A binder for this site on the CHRD domain-containing protein from Cytophagales faces a mixed chemical problem. The site is built from strands and loops in which valine and proline side chains lie among asparagines, histidines and backbone groups able to form hydrogen bonds. The nonpolar surface has to be covered without leaving the polar groups cut off from water and short of partners.

Target sequence: MFNLTINLMKTMNTFSKLAFGLLVSLSFVVGSCSSDDDDDQPSNIVQFQDADITGEEETPPNNSDAMGTFTGSYDRDTKILTYTITHMGITPTNMHFHKGEPGVPGGVVLPIGSSPWTSPINGKTPALNADQEADLLAGRWYVNIHSADFPQGELRGQVVQE

Starting design, an 87-residue minibinder: SEEREELIEYLREFFDEKLEEVRDRLNPYLYREAEDAAKLAIDAVEDGNPEAFEMQFDYFRDILVKGGGIPEEEFDEAKERFDEVMG

Predicted structure:
Amino acid sequence: MFNLTINLMKTMNTFSKLAFGLLVSLSFVVGSCSSDDDDDQPSNIVQFQDADITGEEETPPNNSDAMGTFTGSYDRDTKILTYTITHMGITPTNMHFHKGEPGVPGGVVLPIGSSPWTSPINGKTPALNADQEADLLAGRWYVNIHSADFPQGELRGQVVQE
Amino acid sequence: SEEREELIEYLREFFDEKLEEVRDRLNPYLYREAEDAAKLAIDAVEDGNPEAFEMQFDYFRDILVKGGGIPEEEFDEAKERFDEVMG
Repeated sequence: MFNLTINLMKTMNTFSKLAFGLLVSLSFVVGSCSSDDDDDQPSNIVQFQDADITGEEETPPNNSDAMGTFTGSYDRDTKILTYTITHMGITPTNMHFHKGEPGVPGGVVLPIGSSPWTSPINGKTPALNADQEADLLAGRWYVNIHSADFPQGELRGQVVQE
Repeated sequence: SEEREELIEYLREFFDEKLEEVRDRLNPYLYREAEDAAKLAIDAVEDGNPEAFEMQFDYFRDILVKGGGIPEEEFDEAKERFDEVMG
């Protein structure tokens, strides 16, 4: 066994992984587009940043060791937000989307799930009205998770476009 | 429409009555959330969005039943009136 041969194989493997990854990505993109009329293609879908839902983001901030995550996408044609929320270290008593700028408390927009709020929570909104859509796209929505110890909210995560 | 306007007036009175019934025994945070749900349910009727109404109405009902001790069947007439107009 020659060390030079092993090094060449490692280099080839790295190149192959890159090329394979690129080919897979191209195939996925091509398959998604499929030569259809492009008005309804992925440009109508808004992706949101993967968000942490934390006590630091609450108003006022707290020291909770609990955490959650938000992932979601919004279809501008149907006006439906599709999302997944996870949580750990909290027993939710309530969960909502709220309207508010970062650091500002605000009113409920929509409830999320129902008792017992078992993680993960997969959901869809109803079709949003124009004001709700404008707030969502401007980053004025947040997820809030309430608990018995924090009836005003234990964890907060802002919903922001990518 | 005139039917939708009458429904909205009925629903406002219904929500106000139920909120008054629980004002002194419902957690103040849940009371505010129930007020918000009631308002958004009315907005959903105005928008012609029955799915949005049902989500807000069900949330309002859940709060008042579980947190306020209101019997679940007290919400049946309001739901039926909504279904007649918007369903």

All structures and changes in binding described here were computed, and none was measured.

The starting design met the target with helices 2 and 3 and the loop between them. Each mutant was made from, and compared with, the best design up to that point, called the template.

## Glu51Leu

The binder's Glu51, on helix 3, rested against the target's Pro126 before it was replaced with leucine. The mutant underperformed the starting design in silico. It could not be placed on the target with confidence, so its contacts offered no explanation. Leucine might seem a natural partner for a proline ring, but glutamate can offer its methylene groups while keeping a charged tip in water, which may have suited this position better.

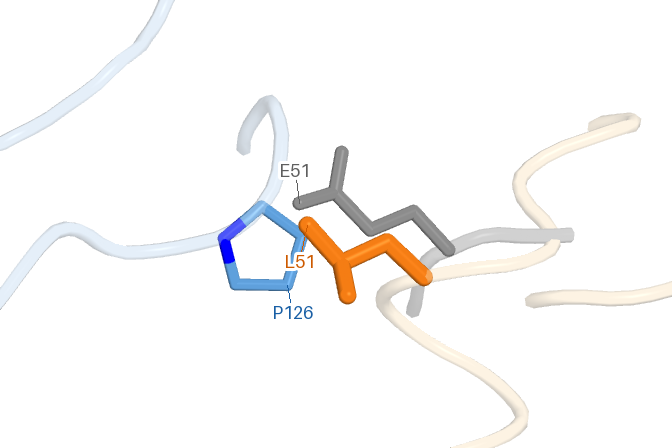
Glu51Leu near the target's Pro126, with the old side chain in gray, the new one in orange and the target in blue. In every panel, a dashed line is a polar contact in that particular model; the text counts only contacts that most of the models share.

## Gln56Lys

Lysine replaced the binder's Gln56, a helix 3 residue that hydrogen-bonded to the backbone of the target's Val109. The edit was predicted to be severely damaging, and no reliable binding geometry emerged. A neutral amide can both donate and accept hydrogen bonds, whereas lysine only donates and carries a charge that was probably costly to hold against the strand.

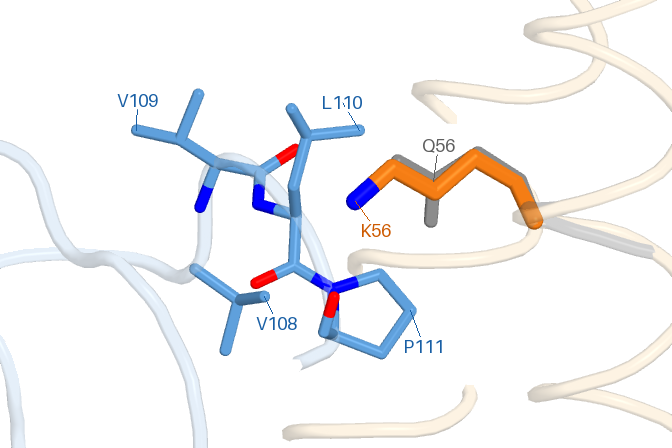
Gln56Lys, superimposed on the template's pose, with the target's Val108, Val109, Leu110 and Pro111.

## Leu40Met

On helix 2, the binder's Leu40 made a nonpolar contact with the target's Val109. With methionine in its place, the mutant underperformed in silico. Met40 still lay against Val109, so a more flexible side chain had apparently been introduced without any new interaction to pay for ordering it.

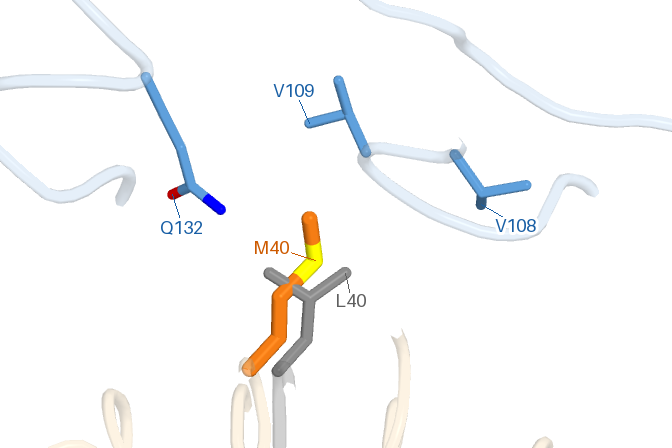
Leu40Met beside the target's Val108, Val109 and Gln132.

## Asp47Asn

The binder's Asp47, on helix 2, formed a hydrogen bond with Asn129 in a target loop. Changing it to asparagine, which kept the size and removed the charge, was predicted to be damaging. The mutant's placement was too uncertain for its contacts to be read. One plausible reason is that a carboxylate accepts a hydrogen bond from Asn129 more strongly than a neutral amide does.

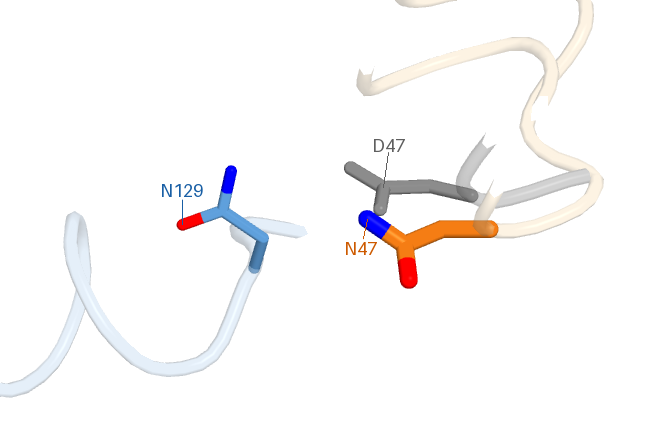
Asp47Asn shown with the target's Asn129.

## Leu40Arg

This edit exchanged the binder's Leu40, the neighbour of the target's Val109, for arginine. The mutant underperformed by a wide margin in silico, and the starting design remained the template. No dependable pose was obtained. A long, charged side chain probably had too little room and too little water beside the valine.

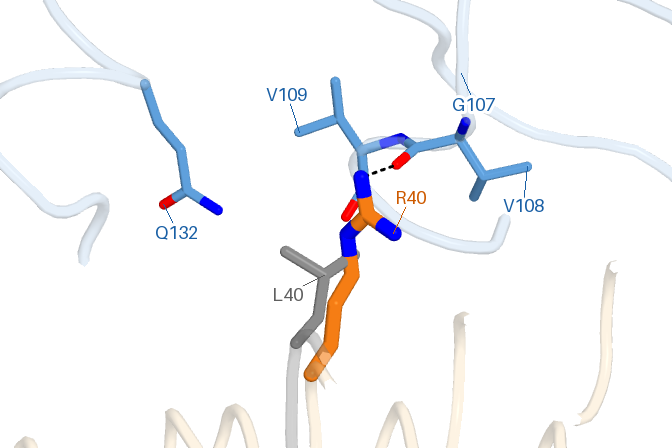
Leu40Arg with the target's Gly107, Val108, Val109 and Gln132.

## Leu40Asn

Asparagine took the place of the binder's Leu40, putting a short amide where a hydrocarbon had touched the target's Val109. The edit was predicted to be strongly advantageous, and the mutant became the template. Asn40 hydrogen-bonded to the backbone of the target's Val108 and Val109, and the binder's Asp36, a helical turn away, gained a packing contact with Val108. The likely lesson is that this position faced main-chain polar groups, which leucine and methionine could not satisfy and for which arginine was poorly sized.

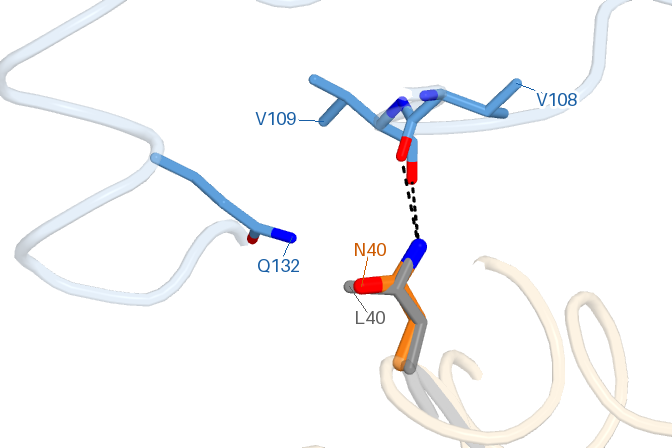
Leu40Asn beside the target's Val108, Val109 and Gln132.

## Asp47Glu

In the template carrying Asn40, the binder's Asp47 still hydrogen-bonded to the target's Asn129. Lengthening it to glutamate was predicted to be highly damaging. Glu47 kept the hydrogen bond and also lay against Asn129, but elsewhere the binder's Glu33 lost its packing with the target's His96, as did Asp36 with the target's Val108. The extra methylene may have shifted helix 2, preserving a local contact at the expense of distant ones. Together with Asp47Asn, this suggested that both charge and length mattered.

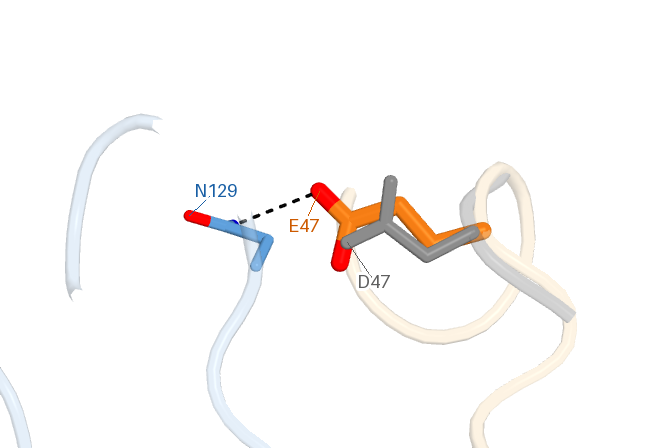
Asp47Glu shown with the target's Asn129.

## Leu30Arg

The binder's Leu30, on helix 2, only grazed the target's Asn94 and was changed to arginine. This mutant outperformed the template in silico, so Arg30 was carried forward with Asn40. The arginine made just glancing contact with the target's Thr93 and Asn94, which did not account for the gain. A charged side chain may simply have suited a wet interface edge better than leucine did.

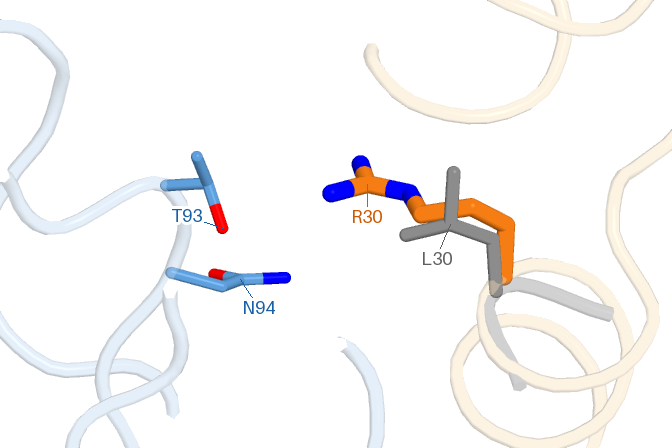
Leu30Arg near the target's Thr93 and Asn94.

## Asp36Leu

Leucine was substituted for the binder's Asp36, which both leaned on the target's Val108 and hydrogen-bonded to its backbone. In silico the mutant greatly underperformed the template, and its position on the target was uncertain. Leucine could in principle have touched the valine, but its side chain cannot form a hydrogen bond. The polar link to the backbone was therefore probably the more valuable part of the aspartate's role.

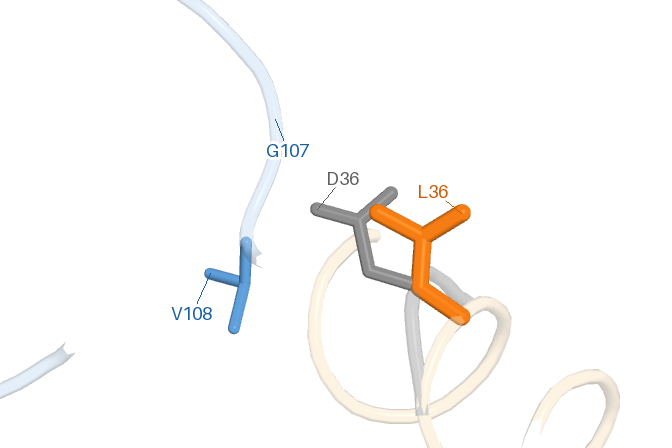
Asp36Leu with the target's Gly107 and Val108.

## Tyr59Ile

On helix 3, the binder's Tyr59 hydrogen-bonded to the target's Asn94 and His96 and set its ring against His96 and Pro111. Isoleucine at this position was predicted to be severely damaging. No trustworthy complex was obtained. The edit removed the hydroxyl and the flat ring together, so this mutant alone could not show which loss mattered.

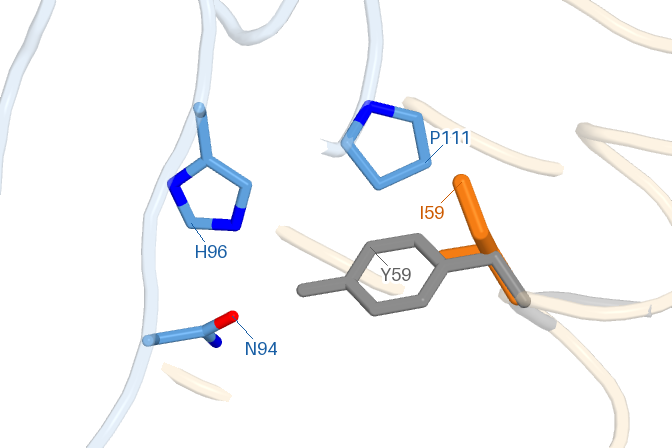
Tyr59Ile, overlaid on the template's pose, with the target's Asn94, His96 and Pro111.

## Glu33Leu

The binder's Glu33, on helix 2, hydrogen-bonded to the target's Asn94 and lay alongside His96. Its replacement with leucine gave a mutant that underperformed heavily in silico and had no well-defined binding mode. A branched hydrocarbon was probably a poor match for these polar neighbours, though the effects of losing charge, reach and hydrogen bonding could not be separated.

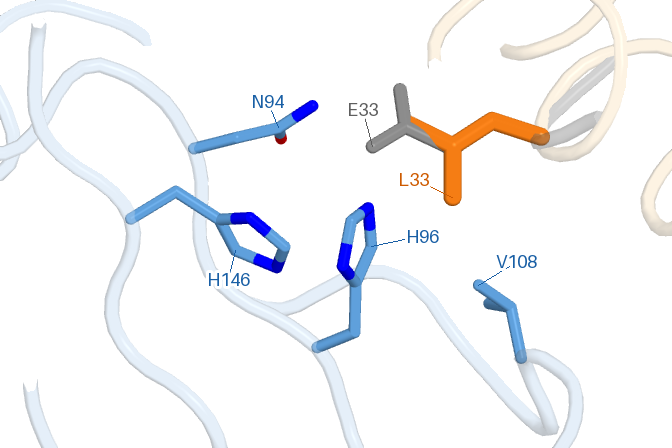
Glu33Leu, superimposed on the template's pose, with the target's Asn94, His96, Val108 and His146.

## Gln56Arg

Arginine replaced the binder's Gln56, whose amide was bonded to the backbone of the target's Val109. The edit was predicted to be very damaging, and the mutant could not be positioned reliably. Arginine is rich in hydrogen-bond donors, yet it fared much as lysine had. Both results suggested that this stretch of backbone called for a neutral amide of limited length and accommodated a long cation poorly.

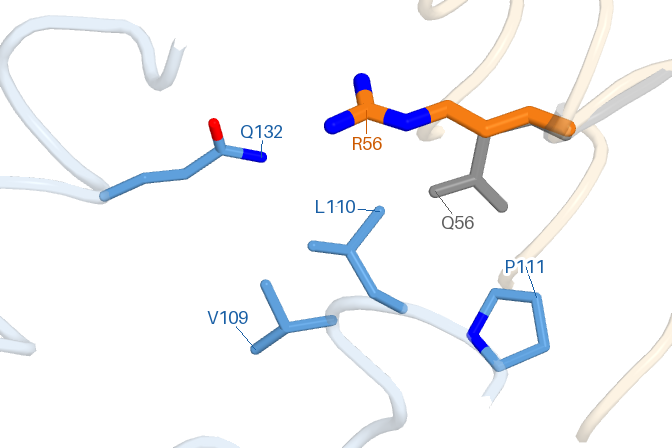
Gln56Arg, overlaid on the template's pose, with the target's Val109, Leu110, Pro111 and Gln132.

## Asn40Phe

The binder's Asn40, hydrogen-bonded to the backbone of the target's Val108 and Val109, was changed to phenylalanine. The mutant underperformed the template by a large margin in silico. Phe40 sat against Val109, as leucine and methionine had, and the backbone hydrogen bonds were gone. A larger nonpolar surface apparently could not make up for them.

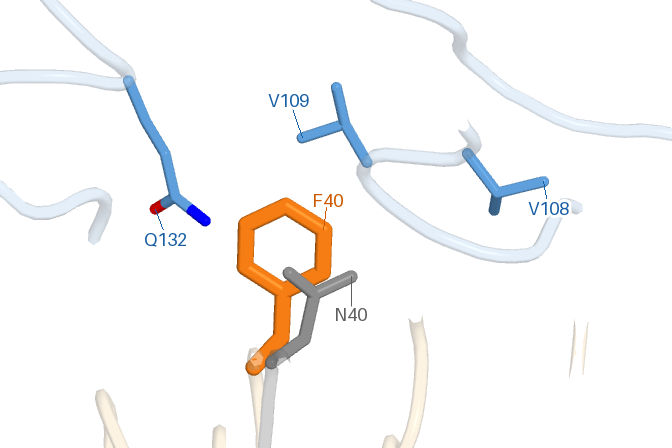
Asn40Phe beside the target's Val108, Val109 and Gln132.

## Tyr59Phe

This edit removed only the hydroxyl of the binder's Tyr59, a residue that hydrogen-bonded to the target's Asn94 and His96 and touched His96 and Pro111. It was predicted to be advantageous, and Phe59 joined Arg30 and Asn40 in the template.

The ring stayed against His96 and Pro111 and now also met the target's Val108. Contacts changed along the binder's helix 2 as well: Arg30 gained a hydrogen bond to the backbone of the target's Pro151, Asp36 came against the target's Gly107, and Glu33 reached Val108 while giving up its hydrogen bond to Asn94. Without the hydroxyl, the binder may have settled more closely around Val108, which would have outweighed the lost hydrogen bonds.

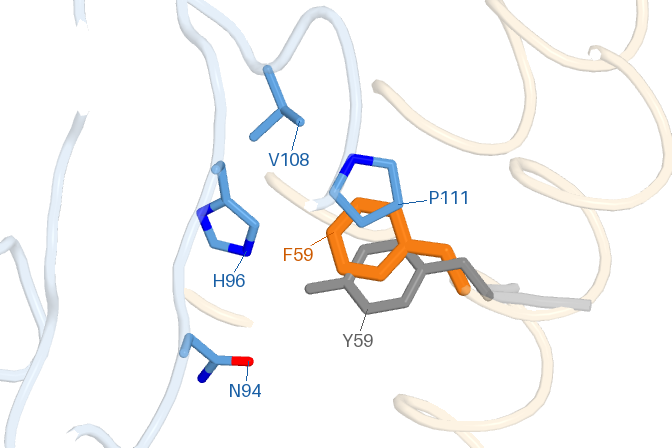
Tyr59Phe with the target's Asn94, His96, Val108 and Pro111.

## Phe59Val

Valine replaced the binder's Phe59, whose ring contacted the target's His96, Val108 and Pro111. The edit was predicted to be strongly damaging and was not kept. The mutant's pose was unresolved, but valine was probably too short to span those residues, and its beta-branching is also less favorable in a helix. Since isoleucine had also underperformed sharply in silico, the aromatic ring appeared to be the important feature here.

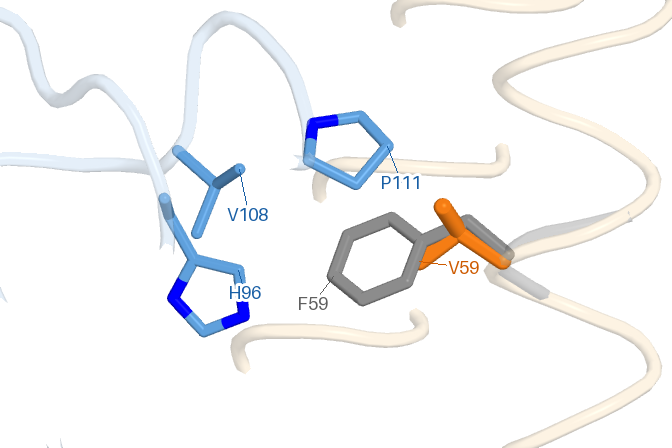
Phe59Val, superimposed on the template's pose, with the target's His96, Val108 and Pro111.

## The resulting design

The best design of the series was Leu30Arg/Leu40Asn/Tyr59Phe. It far outperformed the starting design in silico, and its interface was predicted with confidence.

Final sequence: SEEREELIEYLREFFDEKLEEVRDRLNPYRYREAEDAAKNAIDAVEDGNPEAFEMQFDFFRDILVKGGGIPEEEFDEAKERFDEVMG

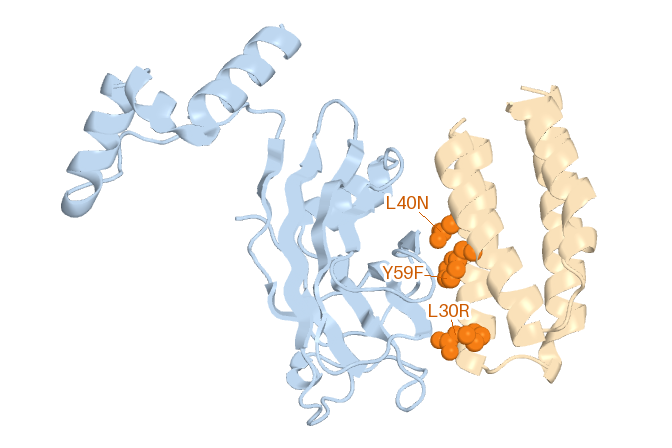
The whole final complex, with the target in pale blue, the binder in pale orange and the side chains changed by Leu30Arg/Leu40Asn/Tyr59Phe as orange spheres.

## What this target wants

The predictions favored a binder that met the backbone of the target's Val108 and Val109 with compact polar side chains: aspartate at binder position 36, asparagine at 40 and glutamine at 56. Beside these, they favored an aromatic ring at 59, phenylalanine over tyrosine, to cover the target's His96, Val108 and Pro111. Aspartate was preferred at 47, opposite the target's Asn129. Glutamate at 33 and 51 and arginine at 30 were also favored, though each was compared only with leucine.

Other modelled contacts were never varied, so their preferences remained unknown. The binder's Tyr29 lay against the target's Pro151 and Gln152, and its Asn49 bonded to the backbone of the target's Ala127. Its Ala52 and Met55 covered the target's Pro126, with Met55 also reaching Pro111.

The predictions argued against nonpolar side chains at binder positions 36 and 40, long cations at 40 and 56, beta-branched aliphatic residues at 59, and a longer or uncharged substitute for Asp47. Although valines and prolines made this site look hydrophobic, the computed preference was for polar groups of the right length wherever the binder faced target backbone, with a ring covering the side chains next to it.